The target is a (S)-ureidoglycine aminohydrolase cupin domain-containing protein from Pseudomonadota.

Target sequence: MPGIVRIPHHTTGSTPEAVASERLVAGTPRQTVANAYSDAGNAFHCGLWEGEVGAWRVSYAEHEFCHLLAGRVRLIGDDACEITLQAGDSFVIPAGFEGVWEVLEPARKLYAVYEPEPDDRHALG

Starting nanobody, numbered sequentially along its chain: ELQLVESGGGLVQAGGSLTVSCAASGFKISYRYLGWSRQAPGKERELVAYISDDGDIDYEDTVKGRFTISRDNAKNTLYLQMNSLKPEDTAMYYCARIFGNILVFRYWGQGTQVTVSG

Backbone model:
Amino acid sequence: MPGIVRIPHHTTGSTPEAVASERLVAGTPRQTVANAYSDAGNAFHCGLWEGEVGAWRVSYAEHEFCHLLAGRVRLIGDDACEITLQAGDSFVIPAGFEGVWEVLEPARKLYAVYEPEPDDRHALG
Amino acid sequence: ELQLVESGGGLVQAGGSLTVSCAASGFKISYRYLGWSRQAPGKERELVAYISDDGDIDYEDTVKGRFTISRDNAKNTLYLQMNSLKPEDTAMYYCARIFGNILVFRYWGQGTQVTVSG
């Protein structure tokens, strides 16, 4: 019988990492990830994320479900659509999204990530 | 099961070269954000090189021109070629998979120790 996995609402024991400088838009934020579950095929991952105030560029090859536990964030698409989200909000960042992730107040979120197979444009050559 | 296994570390003289490898299993490295981090004694872990989902590559300033990241998709292996090594490069080196641009998802194996003497 497969075990049920709890997702802790903290990143205790995980190391904060700087956002890569090439991606930075504002500030020098760090983020911390505590992944709690990955399926055997490594297509589905769940865990907790924390992020400091700042902004950086993002590009999604995966779908991500998010539920904010704390803080405020803003997503600004390259198509100029934007949304501001706060603690208690749930949202999905779909594969193909490109834009800016901004942390307005230190944030914590639950995530679930699904990685679709790469299309032919991203195959090895 | 997902695994990242670093290898190729060792003792090298200042000015020397070393290549570390990261063999991935349980996922394909193609079109993934992958990177190398290092942690020197008493210091925080830092990202020194990465390769993006589009194949863009960047380096931390202190290693630019000396380190080269690459991947071999057929072998499912990430490499870091380190040239002109300095004592300051002494650290445990870890490869990592990065998930999403707002989610840094890192898998930490045991790492591979690089020690630069002289």

Nothing here has been measured: every structure and every effect on binding is a computed prediction.

## Design 1: position 27

The first change is F to H at position 27, in the binder's CDR1. The starting nanobody, which serves as the parent, has no reliable placement on the target, so the contacts of F27 are unknown. Compared with the parent, the variant is predicted to bind about equally well. Its placement is also uncertain, and the change is dropped.

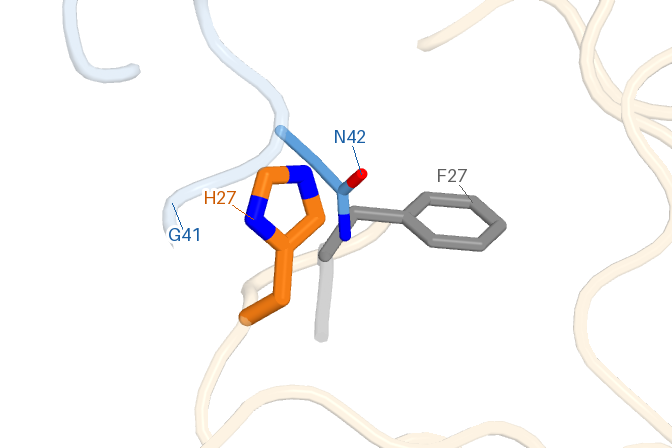
F to H at position 27, with the old side chain in gray, the new in orange and target G41 and N42 in blue. These views use one predicted model apiece and draw its polar contacts as dashes; the text counts only contacts that most of the models share.

## Design 2: position 102

I to V at position 102 shortens a CDR3 side chain whose partners are unknown. In this variant, the modelled interaction is about as strong as in the parent. No dependable pose emerges, and I102 stays.

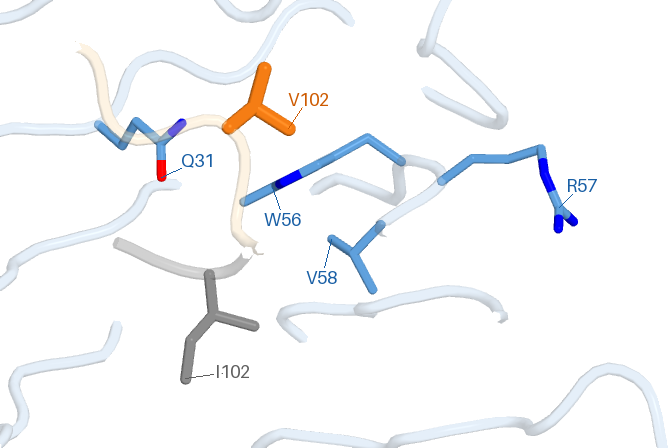
I to V at position 102, with the old binder laid onto the new pose beside target Q31, W56, R57 and V58.

## Design 3: positions 31, 33, 101 and 106

This design combines Y to L at positions 31 and 33, N to A at position 101 and R to L at position 106, all sites without assignable contacts. Together they leave predicted binding essentially alone. The pose remains unresolved, and none is kept.

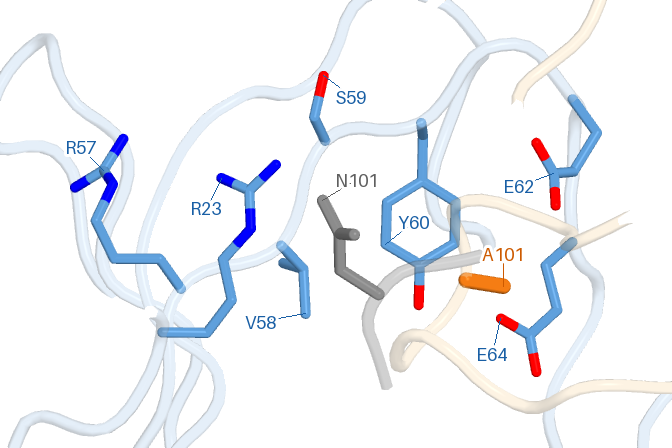
N to A at position 101, shown with target R23, S59, Y60, E62 and E64.

## Design 4: positions 33, 98, 99 and 104

Y to L at position 33 joins I to V at position 98, F to L at position 99 and V to A at position 104, again with no known contacts. Set against the parent, the variant is predicted to bind worse. Every change trims a side chain, but without a trustworthy pose the loss cannot be explained. The parent stands.

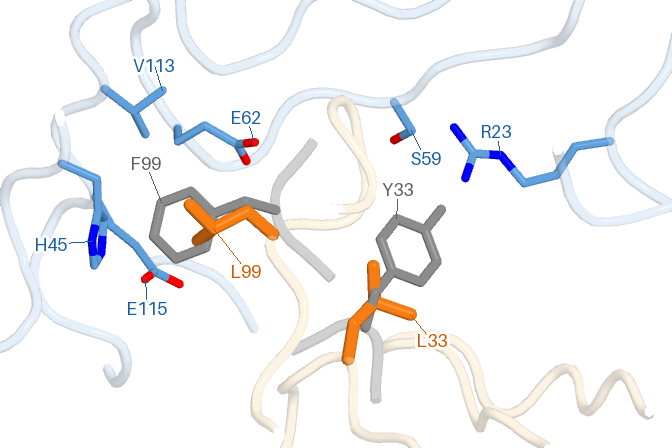
F to L at position 99 and Y to L at position 33, with target R23, H45, S59, E62, V113 and E115.

## Design 5: positions 28, 34, 58 and 106

The same unplaced parent receives K to R at position 28, L to M at position 34, D to N at position 58 and R to L at position 106. In this variant, predicted binding is stronger, and it becomes the parent.

Contacts can now be read. Binder N58, in CDR2, lies against target E22, and binder L106 rests on target N35 and H45. The binder's R28 and M34 make no consistent contact. Removing a negative charge beside a glutamate may relieve repulsion, and leucine may fit the target's strands better than arginine, but no single change can be credited.

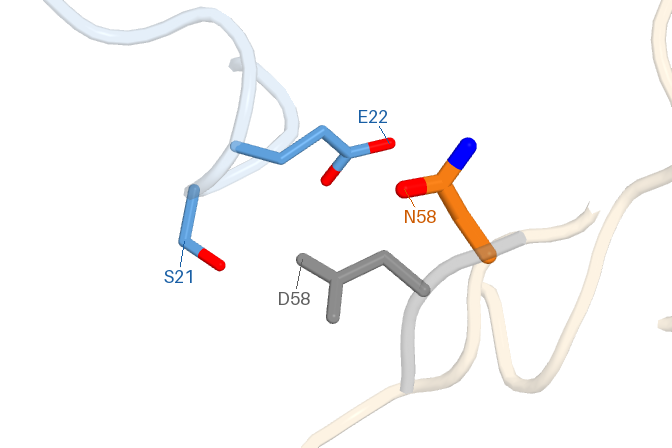
D to N at position 58, beside target S21 and E22.

## Design 6: position 97

R to H at position 97 replaces a CDR3 arginine that touches target N42 and forms a salt bridge with target E115. The change has little effect on the modelled interaction. Histidine hydrogen-bonds to both partners, while binder G100 and N101 gain hydrogen bonds to target E62 and Y60, respectively. These may offset the lost charge pair. R97 is retained.

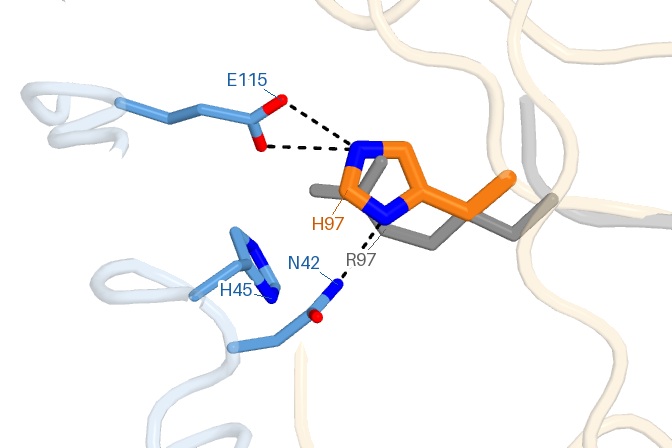
R to H at position 97, with target N42, H45 and E115.

## Design 7: position 99

F to L at position 99 removes a ring that sits against target H45, Y111 and V113. Weighed against the parent, the variant has roughly equivalent predicted binding. Leucine still meets target V113 and now reaches E62 and E115, suggesting that another hydrophobic side chain can serve here. The parent keeps F99.

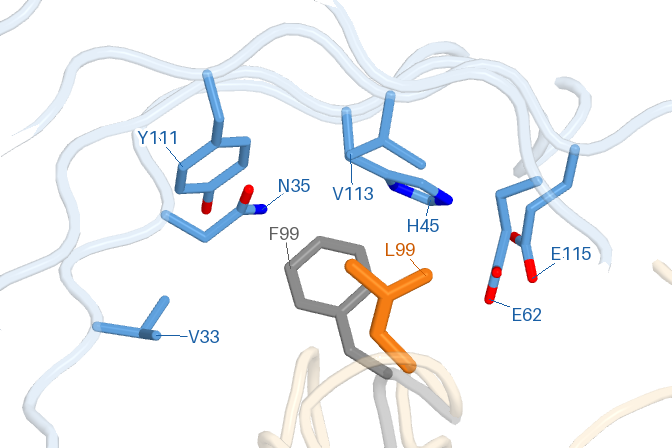
F to L at position 99, among target H45, E62, Y111, V113 and E115.

## Design 8: position 32

R to T at position 32 replaces a CDR1 residue that leans on target E115 and forms a salt bridge with it. The variant is expected to hold the target about as firmly as the parent. Threonine finds no lasting partner, so the bridge appears dispensable in this parent, perhaps because binder R97 pairs with the same glutamate. The change is not kept.

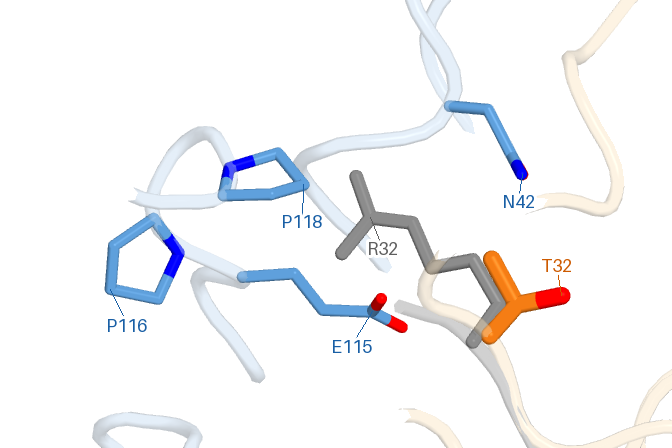
R to T at position 32, with target N42, E115, P116 and P118.

## Design 9: position 107

Y to N at position 107 alters a CDR3 residue that hydrogen-bonds to target S38. The change weakens the predicted interaction and is discarded. The binder can no longer be placed reliably. Asparagine may lack the reach of tyrosine, though there are no new contacts to confirm this.

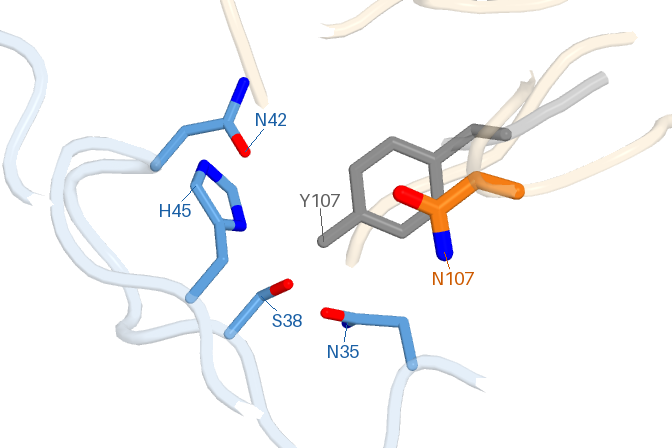
Y to N at position 107, with target N35, S38, N42 and H45.

## Design 10: position 101

N to G at position 101 removes a side chain that touches target Y60 and E62 and hydrogen-bonds to E64; its backbone bonds to target R23. Compared with the parent, the variant is predicted to bind better, and it becomes the new parent.

The glycine backbone keeps the bond to target R23 and adds hydrogen bonds to E62 and the backbone of S59. Binder I102 now touches target Y60, although binder R32 loses target E115. Shedding the side chain probably lets the loop's main chain approach the target strand and bond directly.

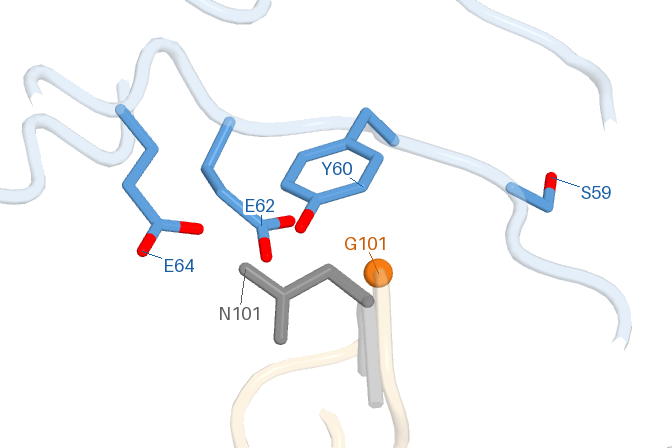
N to G at position 101, beside target S59, Y60, E62 and E64.

## Design 11: position 101

G to Y at position 101 puts an aromatic ring where the backbone bonds to target R23, S59 and E62. In this variant, modelled binding is weaker than in the parent. Tyrosine contacts target Y60, E62 and E64, but the backbone bond to E62 disappears, and binder I102 loses target W49. The bulk may displace the loop, so added contact need not mean a better fit. G101 stays.

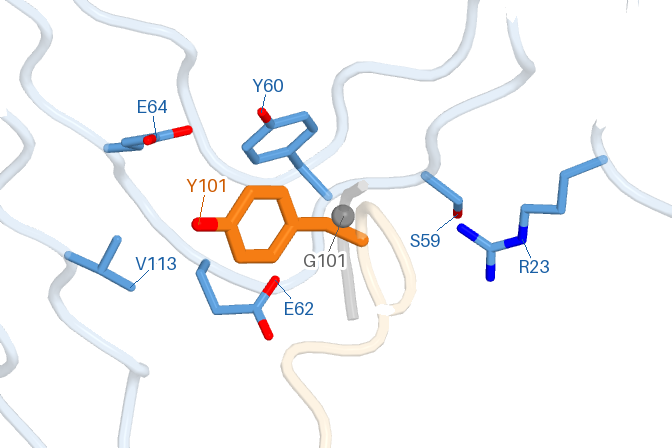
G to Y at position 101, with target R23, S59, Y60, E62 and E64.

## Design 12: positions 101, 102, 103 and 106

G to Y at position 101 now comes with I to L at position 102, L to Y at position 103 and L to Q at position 106. In the parent, alongside the glycine's backbone bonds, I102 bonds to target Q31 and nestles against target W49, V58 and Y60. Binder L103 touches target R23, and binder L106 meets target N35 and H45.

These changes greatly weaken the predicted interaction, and all are dropped. No credible pose remains. Disturbing so much of CDR3 probably unseats it, but the individual effects cannot be separated.

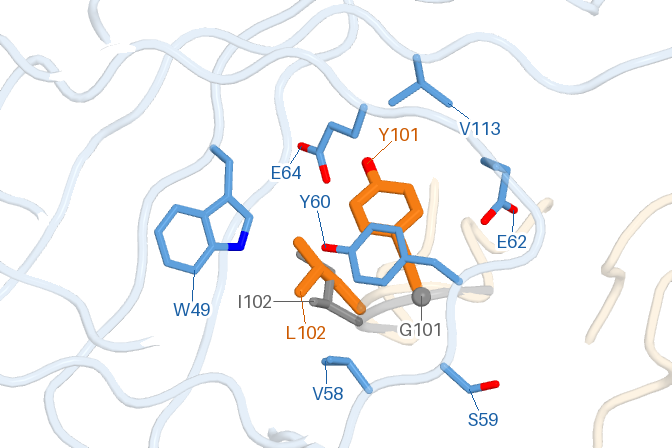
G to Y at position 101 and I to L at position 102, with target W49, V58, S59, Y60 and E62.

## Design 13: position 101

G to A at position 101 adds a methyl group to the residue that bonds to target R23, S59 and E62. Judged against the parent, computed binding is about equivalent. Alanine preserves those backbone bonds and touches target Y60, while binder F99 trades target H45 and Y111 for Y60. A methyl seems to fit with some rearrangement, but the parent keeps glycine.

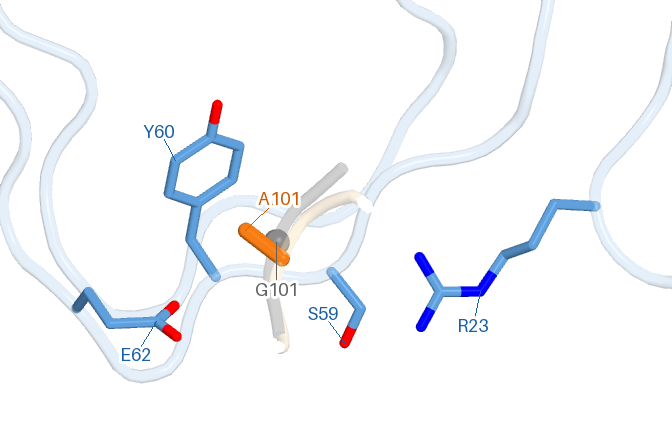
G to A at position 101, with target R23, S59, Y60 and E62.

## Design 14: position 31

Y to F at position 31 takes the hydroxyl from a CDR1 ring resting on target P118. In this variant, predicted binding is about as strong as before. Phenylalanine makes the same contact, which suggests that the ring is enough to pack against proline. Y31 remains.

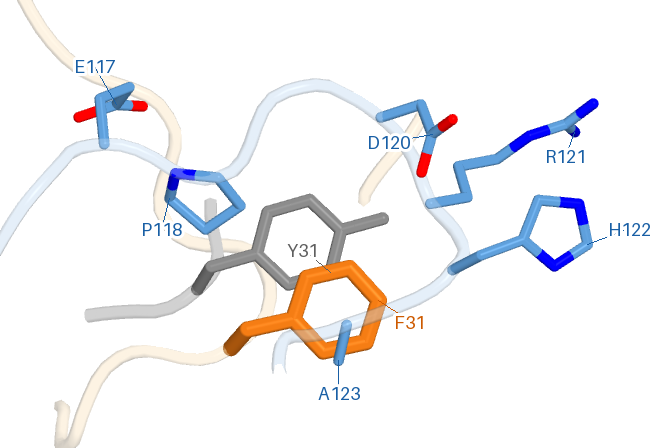
Y to F at position 31, near target E117, P118 and D120.

## Design 15: position 100

G to R at position 100 adds a long, positive side chain to a residue whose only contact is a backbone hydrogen bond to target R23. The change greatly strengthens the predicted interaction, and this design becomes the parent.

Arginine keeps that bond, lies along target S59 and A61, hydrogen-bonds to the side chain and backbone of S59, and forms a salt bridge with target E98. CDR1 gains contacts with target E115 and E117, while binder I102, V104 and F105 lose some packing. The likely advantage is that arginine reaches an unused acidic partner without sacrificing the loop's backbone bonds.

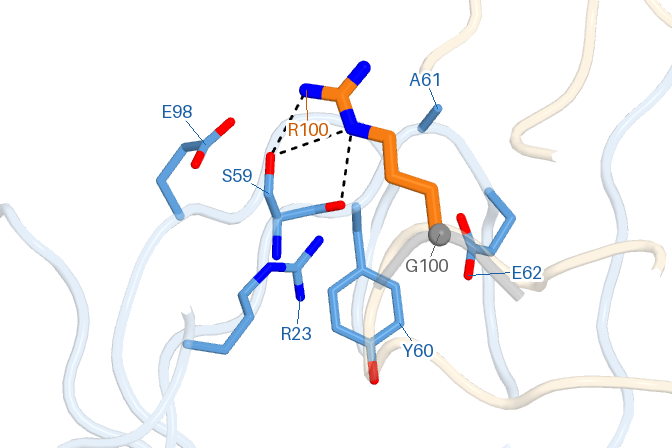
G to R at position 100, with target R23, S59, A61 and E98.

## Design 16: positions 27, 32, 58 and 107

The changes are F to Y at position 27, R to Y at position 32, N to Y at position 58 and Y to K at position 107. In the parent, F27 touches target N42, R32 bonds to target N42 and E115, N58 meets target E22, and Y107 bonds to target E17. Assessed against that parent, the variant is predicted to bind worse and is set aside.

The pose shifts. Binder Y58 still meets target E22, but the other new residues only graze the target. Lost polar contacts with target E115 and E17 may outweigh new backbone bonds in CDR3, though no one change can be blamed.

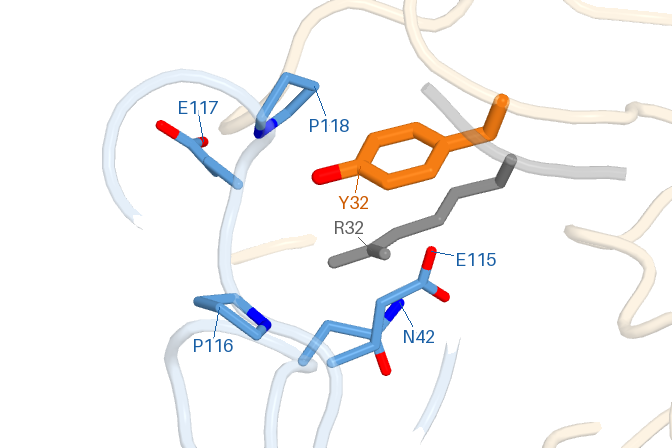
R to Y at position 32, with target N42, E115, P116, E117 and P118.

## Design 17: position 101

G to S at position 101 places a small polar side chain on the residue bonded to target R23, S59 and E62. In this variant, modelled binding is far weaker than in the parent, and glycine stays.

Serine retains those bonds and touches target Y60, much as alanine does, so its own contacts do not explain the large loss. Elsewhere, binder R100 stops packing against target S59, and binder R28 loses its backbone bond to target E117. A hydroxyl may be poorly accommodated here, or the loop may be less tolerant once R100 is present.

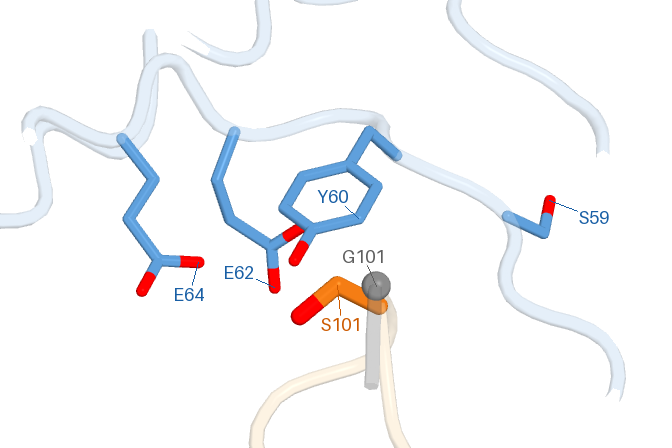
G to S at position 101, beside target S59, Y60, E62 and E64.

## Design 18: position 102

I to L at position 102 moves the branch point of a side chain lodged among target W49, W56, V58 and W101; its backbone bonds to target Q31 and W56. The change weakens the computed interaction and is not kept.

Leucine touches the same hydrophobic residues but loses the backbone bond to target W56, and contacts of binder L2, R28 and R32 also slip. Isoleucine's shape may position the loop better. Valine's neutral result in an unplaced parent says little about this pocket.

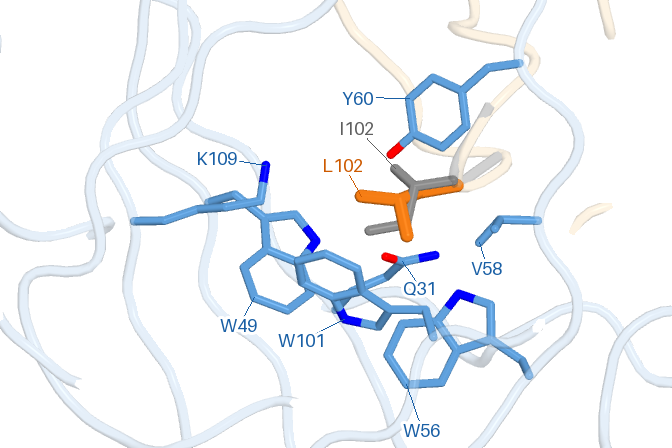
I to L at position 102, among target Q31, W49, W56, V58 and W101.

## What the target wants

The best design overall is design 15, with a confidently modelled interface and far better predicted binding than the start. It differs from the starting nanobody in carrying R28, M34, N58, R100, G101 and L106.

Final sequence: ELQLVESGGGLVQAGGSLTVSCAASGFRISYRYMGWSRQAPGKERELVAYISDDGDINYEDTVKGRFTISRDNAKNTLYLQMNSLKPEDTAMYYCARIFRGILVFLYWGQGTQVTVSG

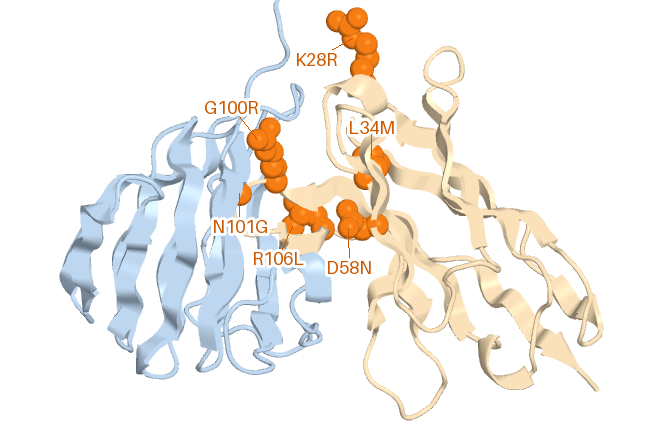
The final complex, with the target in pale blue, the binder in pale orange and the side chains that differ from the start as orange spheres.

The predictions favor an interface centered on CDR3: arginine at position 100 to reach target S59 and E98, glycine at 101 for close backbone bonding, and isoleucine at 102 among the target's tryptophans. Around this core they favor a hydrophobic residue at 99 and tyrosine at 107. Neutral N58 beside target E22 and L106 against target N35 also appear suitable, though their support comes from a combined change. Binder R28, R32 and R97 pair with the target's acidic E115 and E117, yet earlier parents tolerate threonine at 32 or histidine at 97, as well as phenylalanine at 31.

The predictions disfavor polar or bulky side chains at 101, where only alanine matches glycine, and that in a parent lacking R100. They also argue against leucine at 102, asparagine at 107, and replacing several established contact residues at once.